The target was ferrous iron transport protein A from Methanocalculus.

Target sequence: MASCPLSLLSAGTTGKITGVHAGEGLRRRLYALGLIPEATVTVVTRDRGSIIVSVCGCRYALSRGMAMKVIIAPEVAAR

Starting nanobody (VHH), numbered sequentially along its chain: EVQLVESGGGLVQAGGSLRLSCVASGITISGNILAWYRQPPGNERDWVATILDDLTVYADSVKGRFTVSRDNAKNTLYLQMNSLEPEDTATYYCWDRDTEIWGQGTLVTVSS

Structure prediction before any mutation:
């Protein structure tokens, strides 16, 4: 049951958020998107500057730095 | 080609310190996400710490004891490990997010 920053996950990986280690303003923004503890997130695509995630049926683009502050426990290794 | 080469592992008594190095070639560590992982004997690799320039994030099990830093001029990533415990015994790997390349690892053994 290892956890890591969301920014490190490969495309297709799903996991649960265990924590958000951001200052109040950024945390509030992330929470408004549904990126809260216990939420399920799927990495849709990842490139050098950003990561697109799916949460609550919606897709959002996060910068690498924003995604580093979201800690996730991967649930299943995907193909 | 891209290579990551870890060094600095060894045998150390509990409470001791070690500094690991990861020398990168074929990529520039500035502006890239790099991470330290460790694989305890008989277990899967676990995330330890991540760095993107000045931004660092640590696993709870090492927070306060381990520090990641980088020297851009030497294209080298460091892991300073203090207050080592027997459960820190593992092979330590550095990893580059964009290329997904692993180093070959350096063994750290912490005796009680």
């Amino acid at each position: 049951m290892a956890s890591c920053p969301l920014s490190l996950l490969s495309a297709g990986t799903t996991g649960k958020i265990t924590g958000v280690h951001a200052g109040e303003g950024l945390r509030r923004r992330l929470y408004a998107l549904g990126l809260i503890p216990e939420a399920t997130v799927t990495v849709v695509t990842r490139d050098r500057g950003s990561i697109i995630v799916s949460v609550c049926g919606c897709r959002y683009a996060l910068s690498r730095g924003m995604a580093m502050k979201v800690i996730i426990a991967p649930e299943v290794a995907a193909r | 080609e891209v290579q990551l080469v870890e060094s600095g592992g060894g045998l150390v008594q509990a409470g001791g310190s070690l500094r690991l190095s990861c020398v990168a070639s074929g990529i520039t560590i500035s502006g890239n996400i790099l991470a330290w992982y460790r694989q305890p004997p008989g277990n899967e690799r676990d995330w330890v710490a991540t760095i993107l320039d000045d931004l660092t994030v640590y696993a709870d099990s090492v927070k306060g004891r381990f520090t990641v830093s980088r020297d851009n001029a030497k294209n080298t990533l460091y892991l300073q490990m203090n207050s080592l415990e027997p459960e820190d015994t593992a092979t330590y790997y550095c990893w580059d997010r964009d290329t997904e390349i692993w180093g070959q690892g350096t063994l750290v053994t912490v005796s009680s």

All structures and binding outcomes described here were computed, and none was measured in the laboratory.

## Step 1: E100V

In the starting design, which served as the first parent, E100 of CDR3 formed a salt bridge with target R46. The E100V variant was compared with this parent, and its predicted binding was weaker. Valine hardly reached R46, and the lost charge pair probably outweighed a new contact between framework Y37 and target L8. The parent was kept.

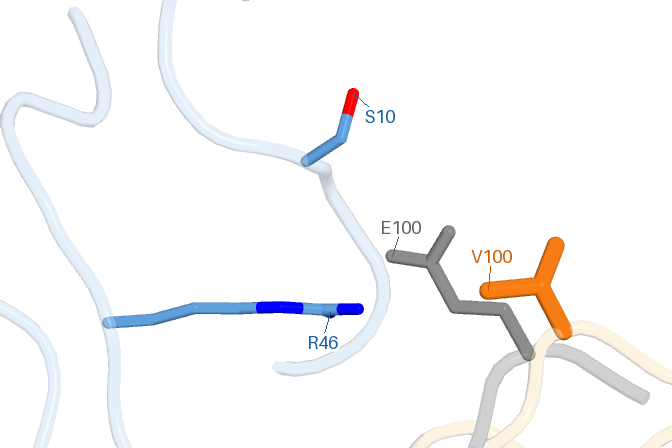
E100V near target S10 and R46, with the old side chain in gray, the new one in orange and target residues in blue. Here and below, any dashes link polar atoms that lie close in one sampled model; the description keeps to bonds found in a majority of the models.

## Step 2: R97N

R97 of CDR3 hydrogen-bonded to the target backbone at S7 and D47, made a backbone hydrogen bond to target R46, and rested against R46 and R64. With R97N in place, modelled binding was far weaker, and the substitution was dropped. Asparagine still bonded to S7 and R46 and now touched target L8, but it lost D47 and R64, while binder W95 lost L8. The shorter side chain apparently could not span the same site.

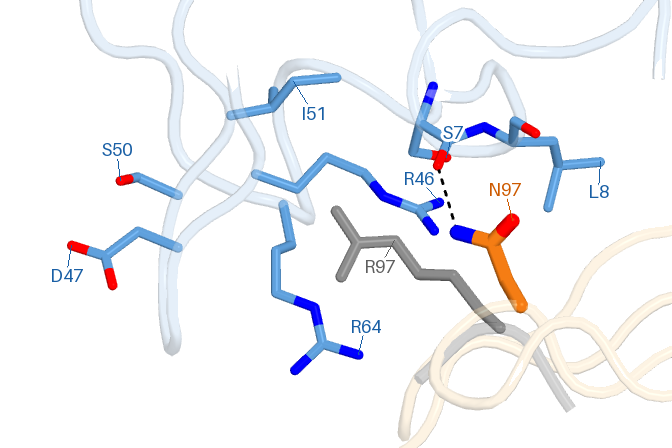
R97N among target S7, L8, R46, D47 and R64.

## Step 3: I51Y

I51 of CDR2 only grazed target M68. Predicted affinity following I51Y decreased, so the parent stood. Tyrosine made equally little contact with M68, and the interface offered no explanation for the loss.

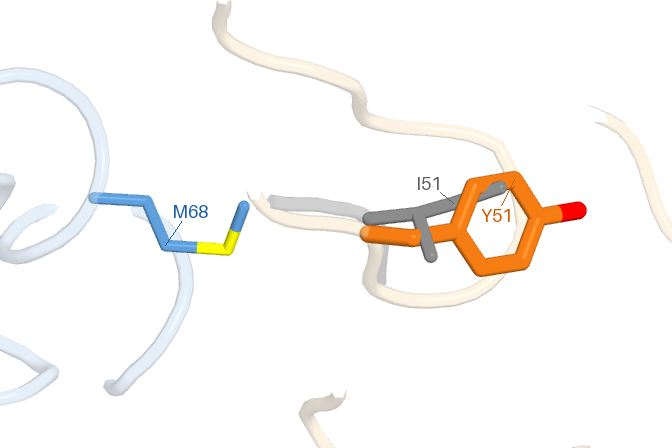
I51Y beside target M68.

## Step 4: R97E

R97E reversed the charge of the binder arginine that lay close to positively charged target R46 and bonded to the S7 and D47 backbone. The variant's computed binding was far weaker, and it was discarded. No reliable complex was obtained. Glutamate cannot donate hydrogen bonds as arginine does, which may have mattered more than relieving the repulsion.

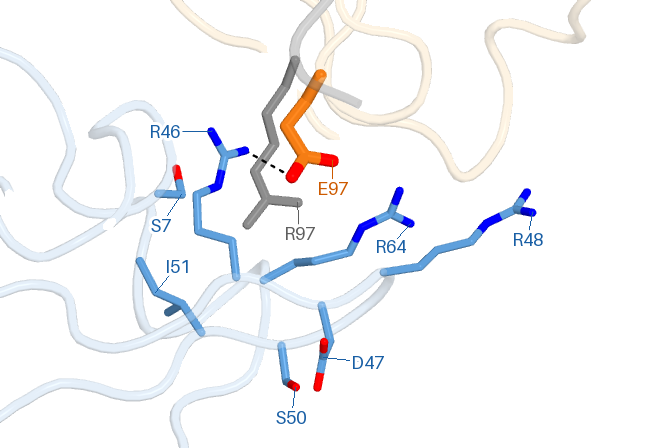
R97E near target S7, R46, D47 and R64.

## Step 5: T50Y, L55N, V57Y and R97Q

This step altered R97, with its bonds to the target backbone, and three CDR2 residues that lay against target M68: T50, V57 and L55, the last also touching G65 and K69. With T50Y, L55N, V57Y and R97Q in place, binding was predicted to be far weaker, and the parent remained. The variant could not be placed on the target with confidence. Earlier steps made the loss of R97 a plausible cause, but the substitutions were not separated.

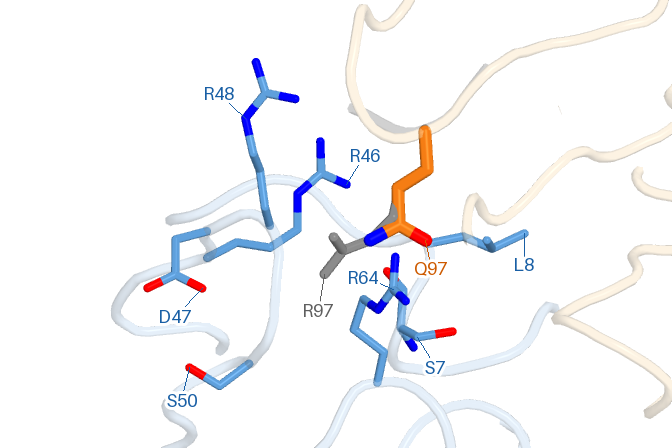
R97Q near target S7, R46, D47 and R64, with the variant superimposed on the parent's pose.

## Step 6: A35Y

A35 of CDR1 sat at the edge of contact with target L8. Modelled affinity following A35Y fell steeply, and the substitution was rejected. No dependable binding mode emerged, perhaps because the space beside L8 could not take an aromatic ring.

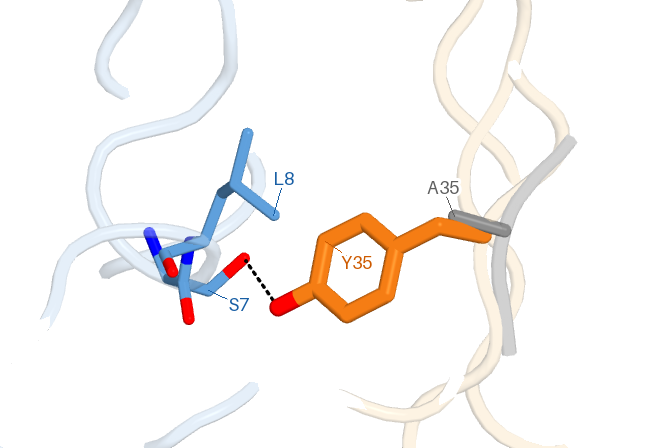
A35Y near target S7 and L8.

## Step 7: R97Y

R97Y placed an aromatic residue where the binder's arginine had lain against target R46 and R64 and bonded to the backbone. Against the parent, the variant's predicted binding was far weaker, and it was set aside. Its position on the target was uncertain. Bulk alone seemed unable to replace a flexible side chain with several hydrogen-bond donors.

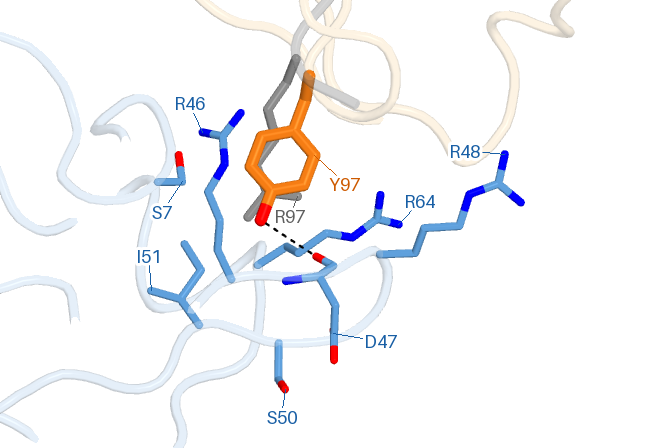
R97Y near target S7, R46, D47 and R64.

## Step 8: N32D, I33N, L55E and V57D

In CDR1, N32 brushed target R64, and I33 lay against R64 and M68. In CDR2, L55 touched target G65, M68 and K69, and V57 touched M68. With N32D, I33N, L55E and V57D in place, predicted binding was stronger, and this variant became the parent.

N33 hydrogen-bonded to target S7, E55 formed a salt bridge with K69, and D57 hydrogen-bonded to H21, while D32 lay only loosely near R48 and R64. Binder W47 and R97 also gained contact with target L8, and R97 bonded to the R48 backbone. Polar and acidic residues probably suited this basic surface better than the hydrophobic ones they replaced, although no single substitution could be credited.

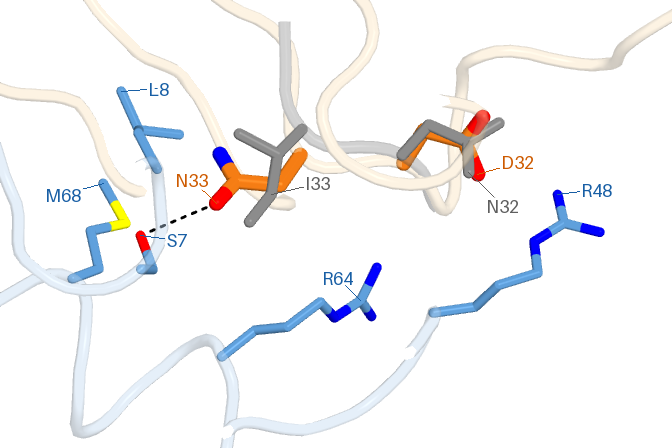
I33N and N32D near target S7, L8, R48, R64 and M68.

## Step 9: T99A

T99 of CDR3 made only marginal contact with target R48. Computed affinity following T99A increased, and the substitution was carried forward. Alanine had no consistent target contact, so the benefit was probably indirect, perhaps through a resettling of the loop. Binder A35 and Y37 now met target L8 as W95 withdrew, and E55 rested on M68. R97 lost its bonds to S7 and R46 and now bonded to the L8 backbone.

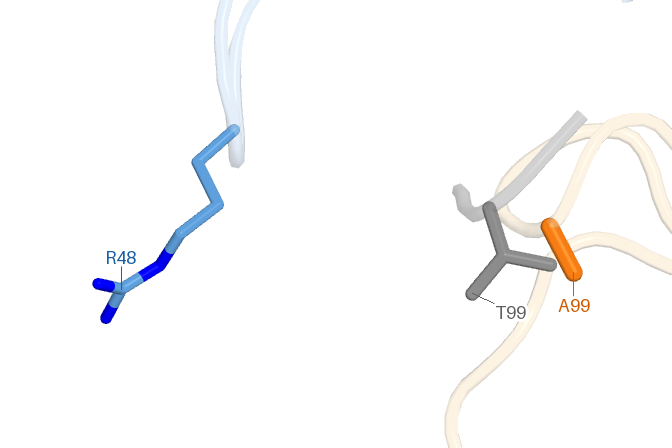
T99A beside target R48.

## Step 10: R97E

R97E was tried in the new parent, where R97 bonded to the target L8 backbone and lay against L8 and R46. The variant's predicted binding was far weaker, and arginine was retained. Glutamate kept the packing and formed salt bridges with target R46 and R64, but the bond to L8 disappeared, as did the backbone bond from binder G31 to R64. Complementary charge apparently could not compensate for these hydrogen bonds.

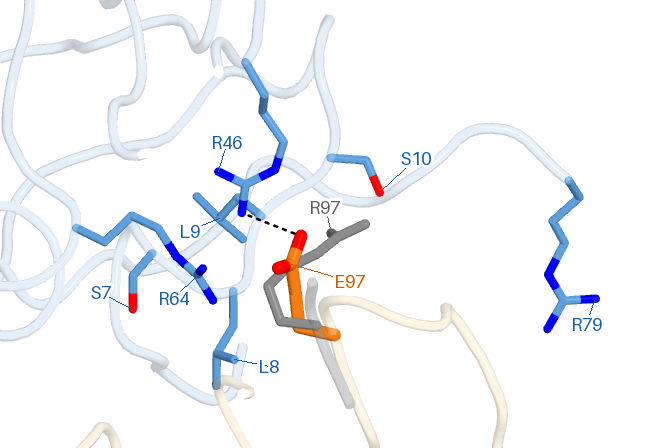
R97E among target L8, L9, S10, R46 and R64.

## Step 11: G31Q, D32Y, L52W and W95I

Binder G31 made a backbone hydrogen bond to target R64, and L52 lay against R64 and M68, while D32 and W95 skimmed R64 and L8, respectively. With G31Q, D32Y, L52W and W95I in place, modelled binding was far weaker, and none was adopted. No credible complex was found. Three larger side chains may have crowded R64, but their individual effects were unresolved.

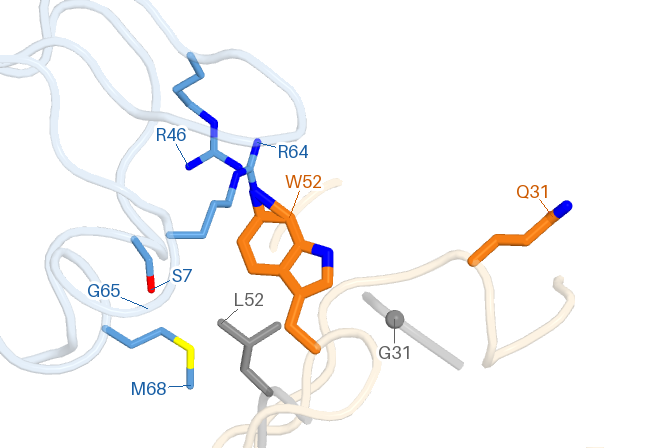
L52W and G31Q near target R64, G65 and M68.

## Step 12: D32N, N33I, D57V and A99S

D32N, N33I and D57V restored three starting residues, and A99S accompanied them. In the parent, binder N33 and D57 bonded to target S7 and H21, D32 grazed R64, and A99 had no regular partner. Predicted affinity following these substitutions decreased, and the parent was kept.

I33 and V57 returned to target M68, with I33 also touching R64; N32 bonded to R48, and S99 remained free. Among other shifts, binder A35 lost target L8 and E55 lost M68. Taken as a group, the result again suggested that the bonds to S7 and H21 were worth more than the hydrophobic contacts.

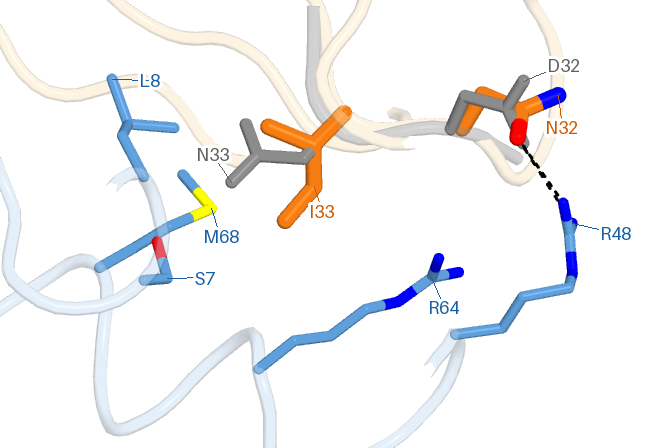
N33I and D32N near target S7, L8, R48, R64 and M68.

## Step 13: G31S, I51P, T56M and R97K

Binder G31 and R97 hydrogen-bonded to target R64 and L8, respectively, whereas I51 and T56 scarcely touched M68. The variant carrying G31S, I51P, T56M and R97K was computed to bind far more weakly than the parent and was abandoned. It had no reliable placement. Lysine preserves arginine's charge but not its hydrogen-bonding geometry; however, proline could equally have distorted CDR2, and the cause remained open.

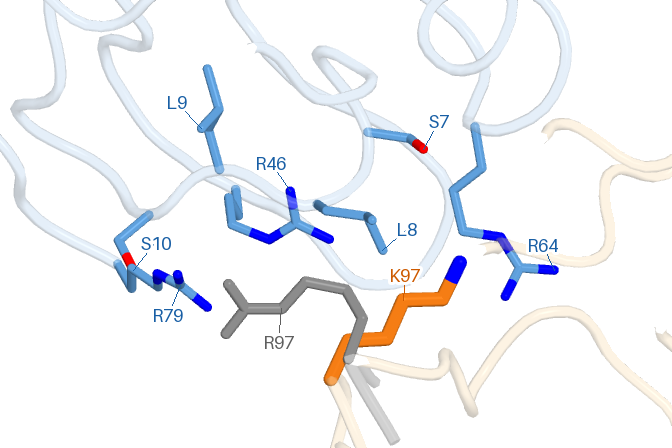
R97K near target L8, L9, S10 and R46, with the variant superimposed on the parent's pose.

## Step 14: L52S

L52 of CDR2 lay against target R64 and M68. With L52S in place, binding was predicted to be far weaker, so leucine stayed. Serine hardly reached either residue, and binder E55 lost its salt bridge with target K69. New contacts, including a salt bridge from binder D53 to R64, did not make up the difference. Leucine probably supplied a needed hydrophobic surface for the methionine and the aliphatic part of the arginine.

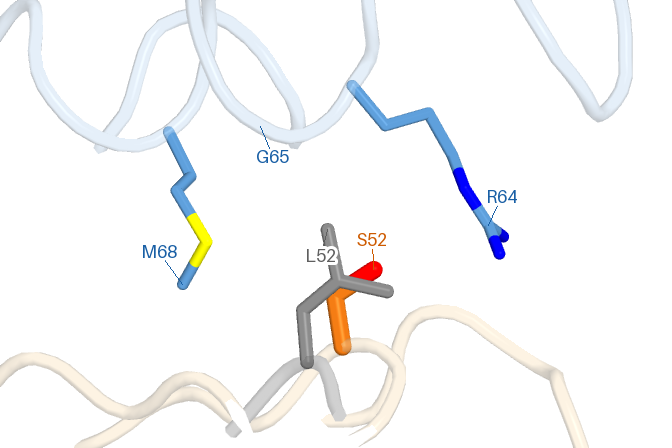
L52S beside target R64, G65 and M68.

## Step 15: D98E

D98 of CDR3 formed a salt bridge with target R64. Modelled affinity following D98E increased, and the variant became the parent. Glutamate paired with both target R46 and R64 and lay against R48 and R64, while binder N33 gained contact with L8. The additional methylene probably let one carboxylate reach two arginines.

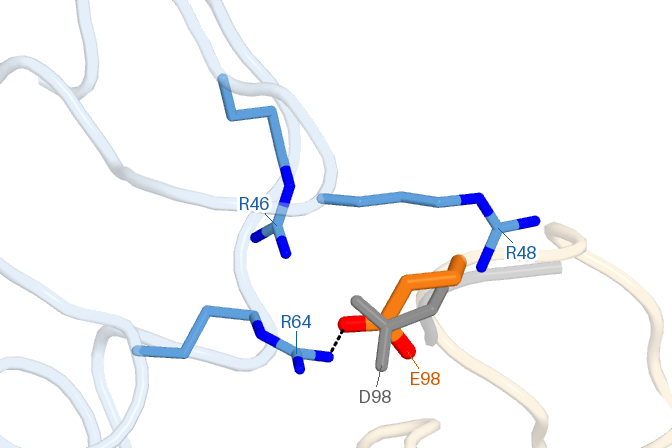
D98E among target R46, R48 and R64.

## Step 16: D32Y

In this parent, D32 of CDR1 formed a salt bridge with target R48. The D32Y variant's predicted binding was weaker, and it was not retained. Tyrosine merely brushed target R64, and binder E98 lost its salt bridge with R46. The loss of both charge pairs was the likely cause.

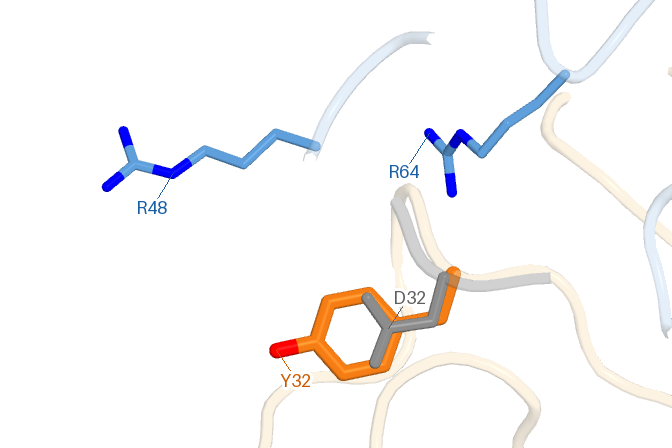
D32Y near target R48 and R64.

## Step 17: A35Y

A35Y was revisited now that binder A35 rested directly on target L8. With tyrosine in place, computed binding was far weaker, and alanine was kept. As in step 6, no trustworthy complex resulted, consistent with too little room for a large side chain.

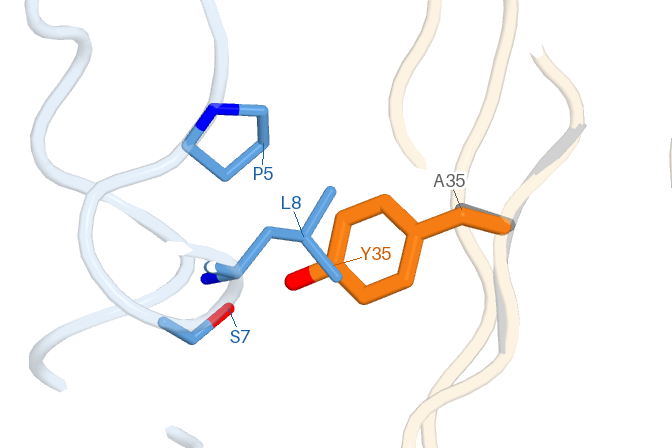
A35Y near target P5, S7 and L8, with the variant superimposed on the parent's pose.

## Step 18: D32E

D32E lengthened the binder side chain that paired with target R48. Predicted affinity was essentially maintained, and the parent stood. Glutamate preserved the salt bridge, although binder N33 lost contact with target L8. Together with step 16, this suggested that charge mattered more than length here.

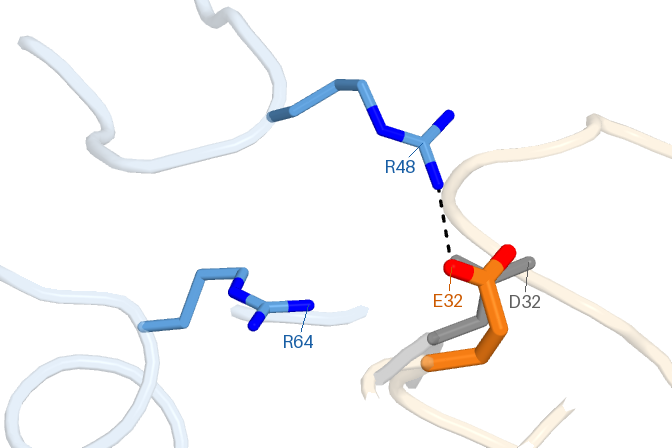
D32E near target R48 and R64.

## The resulting design

The best design came from step 15 and carried N32D, I33N, L55E, V57D, D98E and T99A. Its complex was modelled with confidence, and its predicted binding was far stronger than that of the starting nanobody.

Final sequence: EVQLVESGGGLVQAGGSLRLSCVASGITISGDNLAWYRQPPGNERDWVATILDDETDYADSVKGRFTVSRDNAKNTLYLQMNSLEPEDTATYYCWDREAEIWGQGTLVTVSS

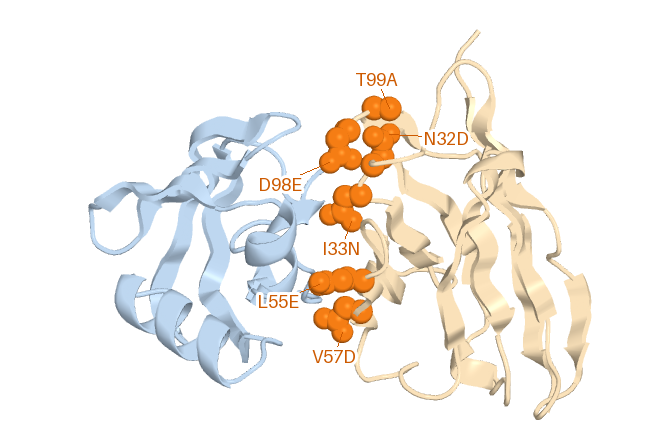
The whole final complex, with the target in pale blue, the binder in pale orange and the side chains that differ from the start as orange spheres.

## What the predictions favored

The predictions favored acidic binder residues facing the target's basic side chains: glutamate at 98 between R46 and R64, and aspartate or glutamate at 32 opposite R48. E55 opposite target K69 and the hydrogen-bonding N33 and D57, opposite S7 and H21, were favored as part of a group. Glutamate was also preferred to valine at 100 in the starting design, although it was not among the final contacts.

Binder position 97 was the exception to this preference for acids. Despite the nearby target R46, every variant lacking arginine there was predicted to bind far more weakly. In the final model, R97 bonded to S10 and to the backbone of L8 and L9.

Close packing completed the interface, with binder L52 on target R64 and M68, A35 and Y37 on L8, and framework W47 on C4 and P5. Binder G31 contributed a backbone bond to R64, and alanine was preferred to threonine at 99. The changes to avoid, according to the predictions, were replacing R97, shrinking L52 to serine, and introducing tyrosine at 32, 35 or 51.